Researcher: The target is the minor capsid protein from Listeriaceae: MIQRRLLIHNVEYKEYIPKSAYGEEWEEPVPVNRVRVQPVNRVVKTSNGDDIQSSTLIFIDRINSSPAFRPSEKSIFIFDNREYNVVSVDEVYTRGSNVHHWEVYCN

The starting binder is a nanobody, numbered sequentially along its chain: QVQLQESGGGLVQPGGSLRLSCAASGFTDRAAPLSWVRQAPGEGREWVSSIFLLDGSIFYAKSVKGRFTIARDNVKNTLYLLMDSLKSDDTAVYYCAKSYGVRAARADSWGQGTQVTVSS

Backbone model:
């Protein structure tokens, strides 16, 4: 588990709604607590194979984050009144079959 | 492969109670929330409640908060929706779903549904 003392940020999350005959839509924001938001400078690959620049990494821990869940690509995190689009999500394992945490690359 | 099957629906009078069950099997991914969603005849789907399986976070639609309770039995792998103070507006087919986000705007898997009818 990522220790709580490293998970000092609270954010909001808007799930992407792919049924978008009327343009892109997202659910209303919900709180996601005890995460870590930090800068990153990295090219990451989306699920479609596209290379996208990521400037922000969010850690969500299986044990200490609330809710603990895997975010979806194209969803939005809100932190410090800024919106961050989810471009890829890595599941990180250490031992066994249970996810340890998610690394959420945003731009 | 995830399999979801709802049960416990029926005919009930206004003010009555029902308990819905959703038997869930084939889960290997506990990172997705489980949700209850309902659909009245001729209407779109309406989100009811969600539970996040790893930490137990629970969310309710405003229309049902205080009347409905979502619960999970981890041993039986069963999701429940306890419905109290039922009103005619609660008449719908109720589905459980393995969903994304909080409000289940989209889902991987759906059950077949169970009918709840509230009438005098």
């Amino acid at each position: 588990m990522i220790q709580r003392r490293l998970l000092i940020h609270n954010v909001e999350y808007k799930e992407y709604i792919p049924k978008s005959a009327y343009g892109e839509e997202w659910e209303e924001p919900v709180p996601v607590n005890r995460v870590r938001v930090q800068p990153v400078n990295r090219v990451v690959k989306t699920s479609n194979g596209d290379d996208i620049q990521s400037s922000t990494l969010i850690f969500i821990d299986r044990i200490n984050s609330s809710p603990a869940f895997r975010p979806s690509e194209k969803s939005i995190f809100i932190f410090d009144n800024r919106e961050y689009n989810v471009v890829s999500v890595d599941e990180v394992y250490t031992r066994g079959s249970n996810v340890h945490h998610w690394e959420v690359y945003c731009n | 492969q995830v399999q979801l099957q709802e049960s416990g629906g029926g005919l009930v009078q206004p003010g009555g109670s029902l308990r819905l069950s959703c038997a869930a099997s084939g889960f290997t991914d506990r990172a997705a929330p489980l949700s209850w969603v309902r659909q009245a005849p001729g209407e779109g789907r309406e989100w009811v409640s969600s539970i996040f399986l790893l930490d137990g976070s629970i969310f309710y639609a405003k229309s049902v908060k205080g009347r409905f309770t979502i619960a999970r039995d981890n041993v039986k792998n069963t999701l429940y929706l306890l419905m109290d103070s039922l009103k005619s507006d609660d008449t719908a087919v109720y589905y459980c779903a393995k969903s994304y986000g909080v409000r289940a705007a989209r889902a991987d898997s759906w059950g077949q549904g169970t009918q709840v009818t509230v009438s005098s």

Modeller: All structures and binding outcomes here are computed predictions, not assay measurements.

Researcher: Does the binder replacement Ala31Val give the target a stronger partner?

Modeller: No, a much weaker one is predicted. Ala31, in CDR1, rests against target Trp102, whereas the valine variant cannot be placed reliably. The contacts don't explain so large a loss. The starting design remains the incumbent.

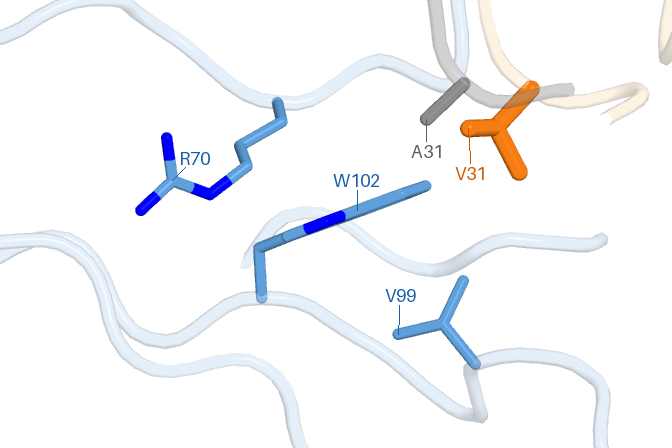
Ala31Val, with the old side chain gray, the new one orange, and target Arg70, Val99 and Trp102 blue. In every panel, a dashed line is a polar contact in that particular model; the description keeps to bonds found in a majority of the models.

Researcher: Do Arg103His and Arg106Gln together improve binding?

Modeller: No, predicted binding declines. In CDR3, Arg103 hydrogen-bonds to target Glu27 and Glu28, while Arg106 forms a salt bridge with target Glu15 and contacts Pro18 and Ser72. The variant's position is uncertain, and neither replacement can be blamed individually.

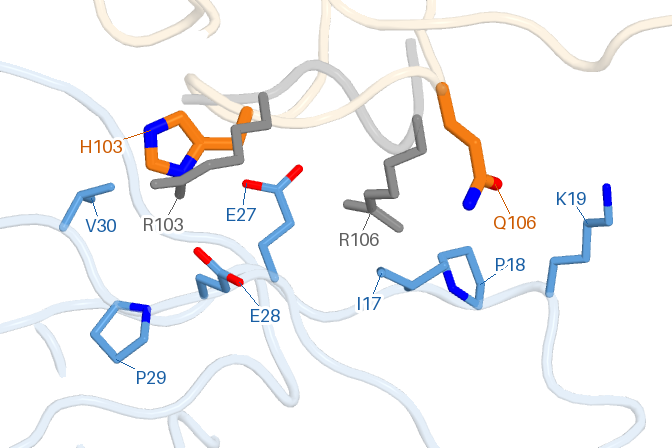
Arg103His and Arg106Gln overlaid on the earlier pose, near target Pro18, Glu27 and Glu28.

Researcher: What does Arg103Ser with Ala104Phe do to affinity?

Modeller: It lowers predicted affinity sharply. Both original residues hydrogen-bond to target Glu27 through their backbones, and no dependable complex emerges afterward. Side-chain changes may disturb such bonds by reshaping the loop.

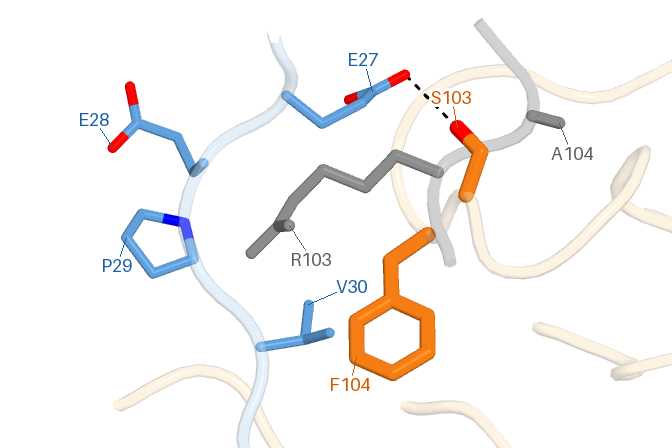
Arg103Ser and Ala104Phe beside target Glu27 through Val30.

Researcher: Does Val102Pro with Arg103Gly strengthen the binder's hold?

Modeller: Yes, it strengthens modelled binding, and both replacements carry forward. Val102 touched target Val30, while Pro102 nestles against Tyr13, Val30 and Phe69, a hydrophobic patch that plausibly suits its ring. Gly103 only grazes target Glu27.

The binder also shifts. Its Phe59 meets target Pro31 and its Lys62 backbone bonds to target Glu28, while its Leu54 and Asp55 shed some contacts. The credit belongs to the pair.

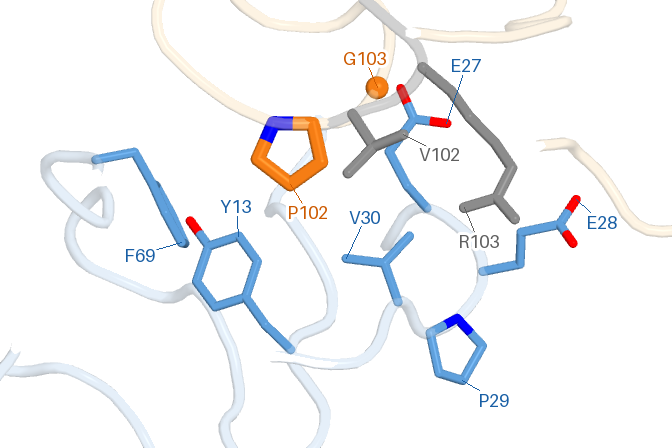
Val102Pro and Arg103Gly with target Tyr13, Glu27, Val30 and Phe69.

Researcher: Where does Tyr100Ile plus Ala104Leu stand against this incumbent?

Modeller: Far behind in predicted binding. In CDR3, Tyr100 only brushes target Phe69 and Arg70, and the Ala104 backbone bonds to target Glu27. With no trustworthy structure for the variant, the cause is unresolved.

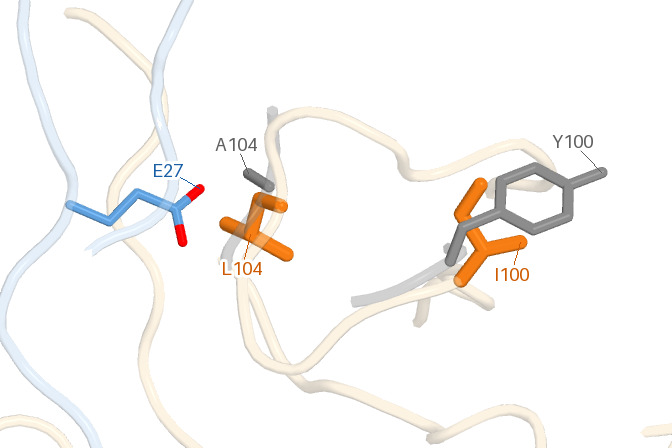
Ala104Leu and Tyr100Ile with target Glu27.

Researcher: Will the target be bound less tightly after Gly101Tyr and Arg106Tyr?

Modeller: Yes, far less tightly, by prediction. Binder Gly101 skims target Phe69, and Arg106 pairs with target Glu15. The variant finds no clear seat, perhaps because the added rings crowd CDR3.

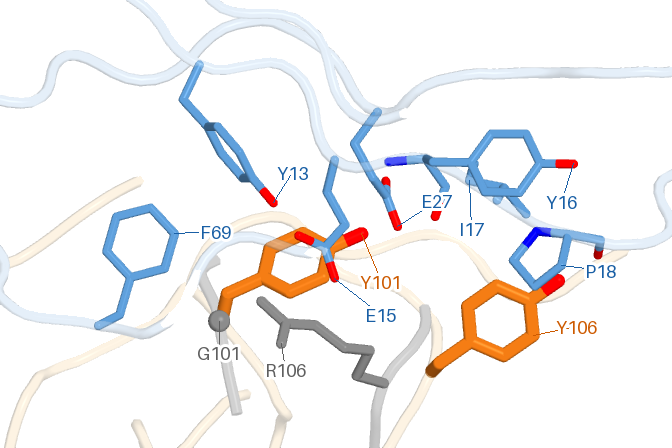
Arg106Tyr and Gly101Tyr superimposed on the earlier pose, near target Tyr13, Glu15 and Phe69.

Researcher: Does Asp55Asn make a stronger partner than the incumbent?

Modeller: No, a much weaker one is expected. Asp55, in CDR2, hydrogen-bonds to target Ser66, and the variant's contacts are uncertain. Asparagine is similar in size but neutral, suggesting that the carboxylate, a better hydrogen-bond acceptor, matters here.

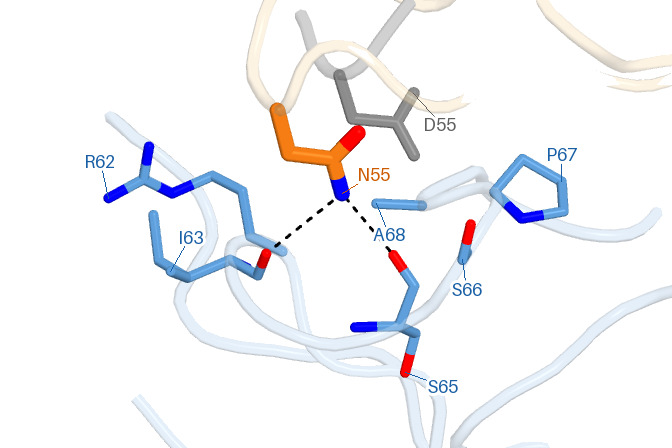
Asp55Asn near target Arg62, Ser66, Pro67 and Ala68.

Researcher: Does the Ser57Thr version have improved binding?

Modeller: Yes, computed binding improves, making it the incumbent. This CDR2 residue keeps its hydrogen bond to target Ser66 and now leans on Pro67. Threonine's extra methyl probably supplies that nonpolar contact while preserving the hydroxyl. The gain comes despite binder Ala105 losing its backbone bond to target Glu27.

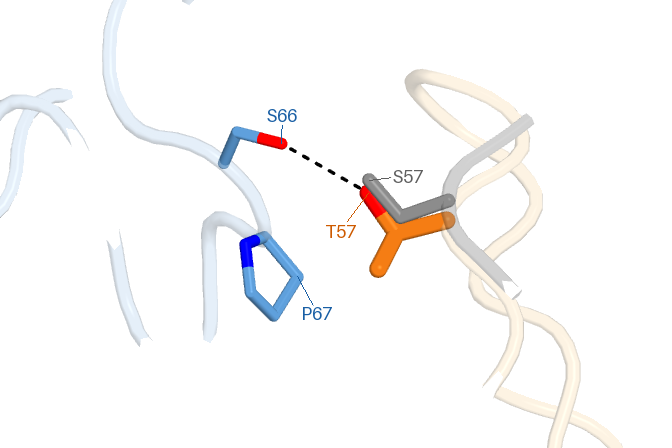
Ser57Thr beside target Ser66 and Pro67.

Researcher: What does Arg106Tyr alone do to affinity?

Modeller: It greatly lowers predicted affinity. Arginine forms a salt bridge with target Glu15 and a hydrogen bond to the Arg70 backbone. Tyrosine instead lies against target Pro18 and Lys19. The binder moves, losing the bonds from its Asp55 to target Ser66 and its Lys62 to target Glu28, so the disruption appears to spread beyond CDR3.

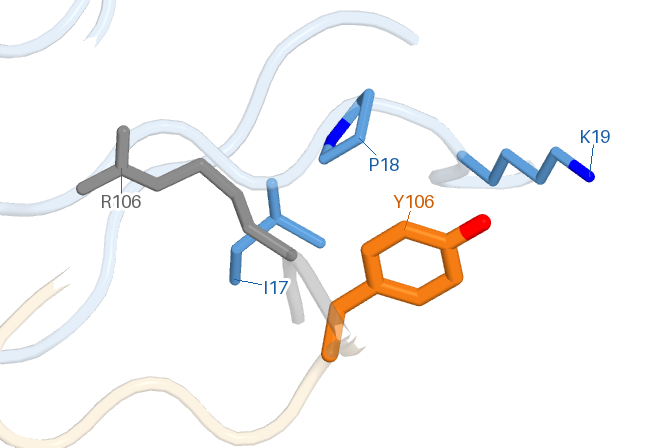
Arg106Tyr near target Ile17, Pro18 and Lys19, with the old binder overlaid on the new pose.

Researcher: Does Gly101Phe strengthen the hold on the target?

Modeller: No, modelled binding gets much weaker. Glycine makes only glancing contact with target Phe69, and the variant has no reliable placement. The loop may need glycine's small size or backbone freedom.

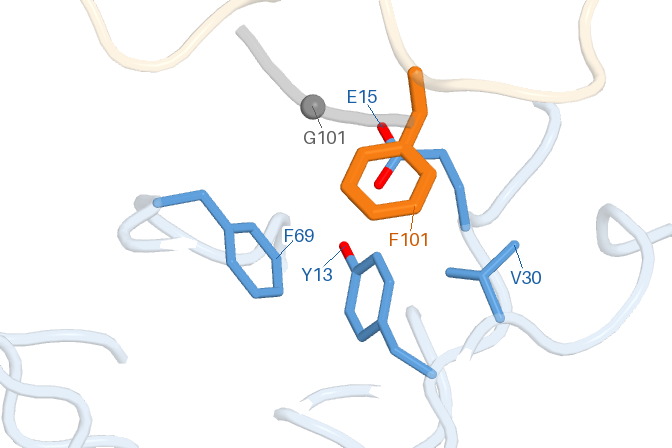
Gly101Phe with target Tyr13, Glu15, Val30 and Phe69.

Researcher: Where does Arg30Glu with Arg106Asn stand?

Modeller: Far behind the incumbent in the predictions. Binder position 30, in CDR1, has no persistent target contact either way. Asn106 loses arginine's contacts and gains none that last, and the binder's backbone bonds to target Glu27 and Glu28 disappear. That points toward position 106, although this step doesn't isolate it.

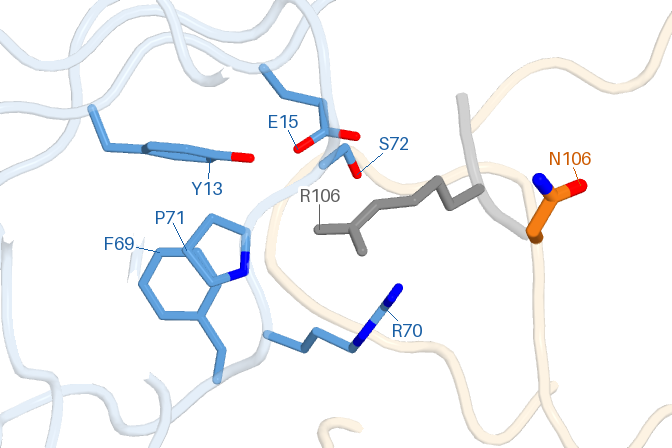
Arg106Asn near target Glu15, Arg70 and Ser72.

Researcher: Will the target be held less tightly after Phe59Ser?

Modeller: Yes, much less tightly, as modelled. This CDR2 ring covers target Val30, Pro31 and Pro67, whereas serine scarcely reaches Pro31. The binder shifts, bringing its Trp47 onto target Val30 and Pro31, but its Asp55 and Thr57 lose their bonds to target Ser66. The ring seems to be a hydrophobic anchor that keeps its neighbors aligned.

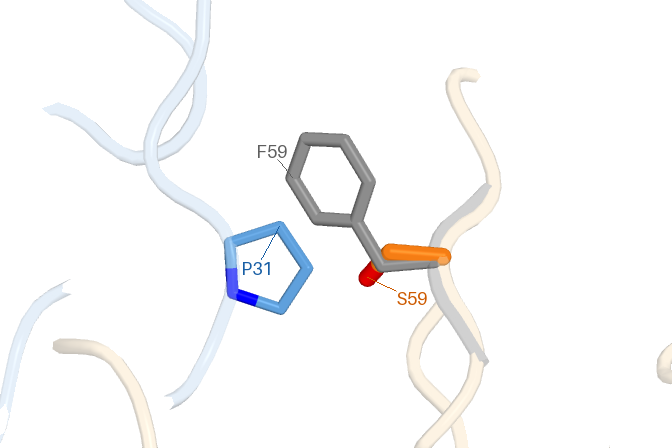
Phe59Ser beside target Pro31, with the old binder superimposed on the new pose.

Researcher: Do Phe59Ile and Arg106Phe give the target a stronger partner?

Modeller: No, a far weaker one is predicted. This step removes both the ring against target Val30, Pro31 and Pro67 and the charge facing target Glu15. No convincing complex results, so whether isoleucine alone would serve is unknown.

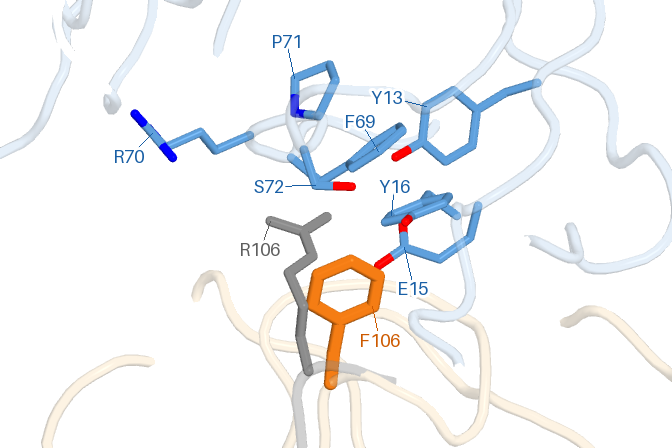
Arg106Phe overlaid on the earlier pose, near target Glu15, Arg70 and Ser72.

Researcher: Does Ala31Val with Ala105Gly improve on the incumbent?

Modeller: Yes, predicted binding improves, and both are kept. By now Ala31 has no stable contact, and the larger valine reaches target Trp102. In CDR3, Ala105 rested on target Ile17, while glycine lightly brushes Tyr16, Ile17, Pro18 and Glu27.

Ala31Val alone was strongly unfavorable in the starting design, so its effect may depend on the shifted pose or on the other replacements. Its share of this gain can't be separated from glycine's.

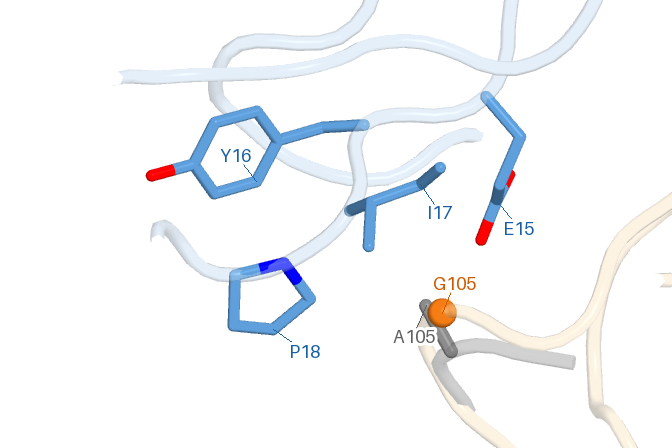
Ala105Gly beside target Glu15 through Pro18.

Researcher: What does Arg106Ser do to affinity?

Modeller: Nothing meaningful; computed affinity holds steady, and the incumbent keeps arginine. The salt bridge goes, but serine hydrogen-bonds to target Glu15 through both side chain and backbone, and the binder's Gly105 backbone joins in. A positive charge close to target Arg70 also disappears. The new bonds and reduced repulsion may offset the loss.

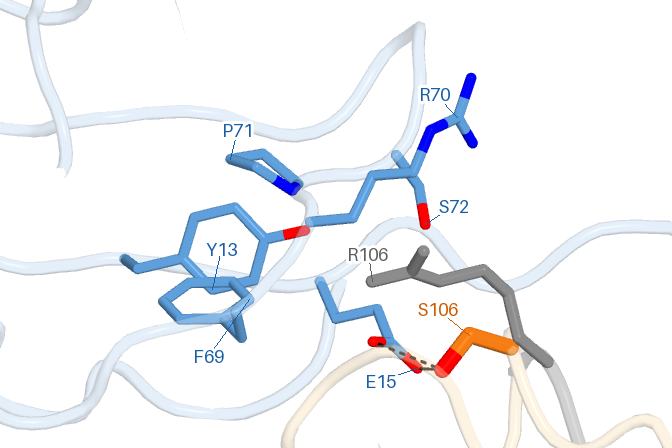
Arg106Ser with target Glu15, Arg70 and Ser72.

Researcher: Does Ala104Arg strengthen the binder's grip?

Modeller: No, predicted binding becomes far weaker. Arginine keeps the backbone bond to target Glu27, touches Ile17 and adds a salt bridge with Glu25. Elsewhere, binder Leu54 and Lys62 lose their packing against target Arg62 and Glu28, respectively. These contacts don't readily explain such a large drop, and they show that a new salt bridge is no guarantee.

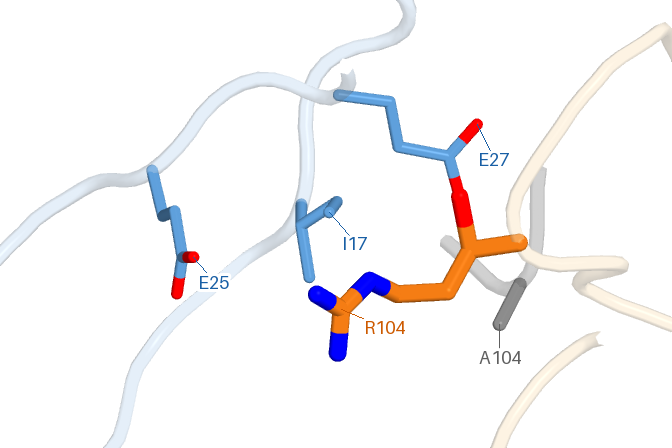
Ala104Arg with target Ile17, Glu25 and Glu27.

Researcher: Where does Gly105Asn stand relative to the incumbent?

Modeller: Far behind in expected binding. Glycine lies lightly along target Tyr16 through Pro18 and Glu27, while the variant's placement is unclear. Since alanine also fits here in earlier designs, asparagine may be too large or too polar.

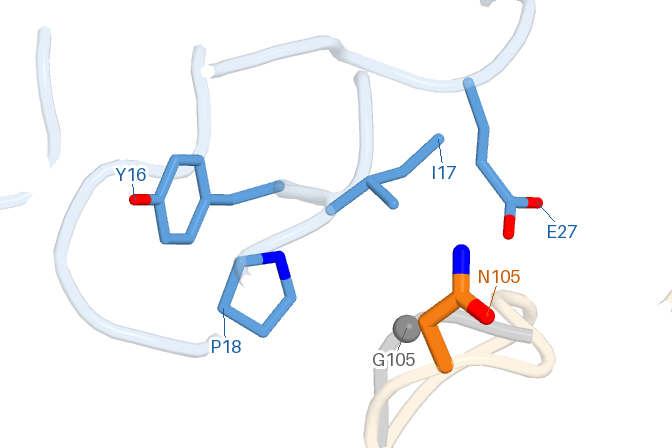
Gly105Asn near target Tyr16, Ile17, Pro18 and Glu27.

Researcher: Will the target be bound less tightly after Pro102Ala?

Modeller: Yes, far less tightly in the prediction. Proline sits against target Tyr13, Val30 and Phe69, and alanine yields no settled arrangement. This isolates proline's importance in the incumbent, probably for filling that patch, restraining the loop, or both.

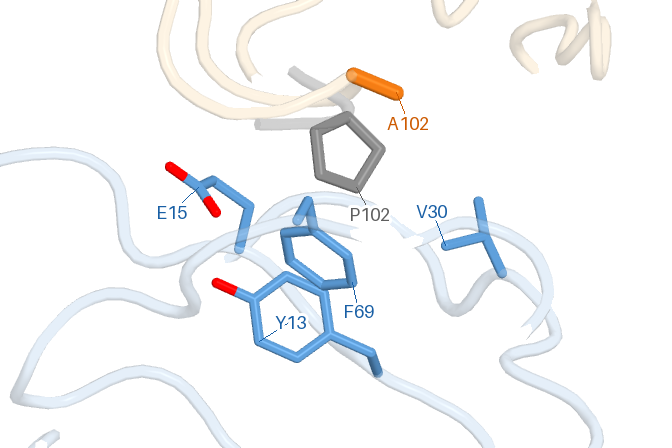
Pro102Ala overlaid on the earlier pose, with target Tyr13, Val30 and Phe69.

Researcher: Which design is best overall?

Modeller: The one carrying Ala31Val, Ser57Thr, Val102Pro, Arg103Gly and Ala105Gly, which has a confidently modelled interface and far better predicted binding than the start: QVQLQESGGGLVQPGGSLRLSCAASGFTDRVAPLSWVRQAPGEGREWVSSIFLLDGTIFYAKSVKGRFTIARDNVKNTLYLLMDSLKSDDTAVYYCAKSYGPGAGRADSWGQGTQVTVSS

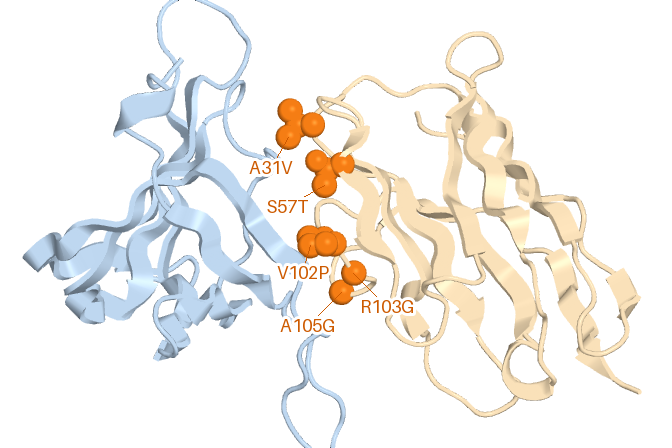
The whole final complex, with the target pale blue, the binder pale orange and side chains that differ from the start as orange spheres.

Researcher: What does this target want from a binder?

Modeller: The predictions favor nonpolar rings over target Tyr13, Val30, Pro31, Pro67 and Phe69, supplied by binder Phe52, Phe59 and Pro102. Alongside them, binder Asp55 and Thr57 offer a carboxylate and a hydroxyl to target Ser66, and binder Val31 can reach target Trp102, though its value appears to depend on context.

They also favor small residues at binder positions 101 and 103 to 105, with the backbone at 104 bonding to target Glu27. Binder position 106 does best when it engages target Glu15, whether through arginine's charge or serine's hydrogen bonds. The predictions argue against aromatics at 101 or 106, enlarging 104 or 105, neutralizing Asp55, and stripping the rings from 59 or 102.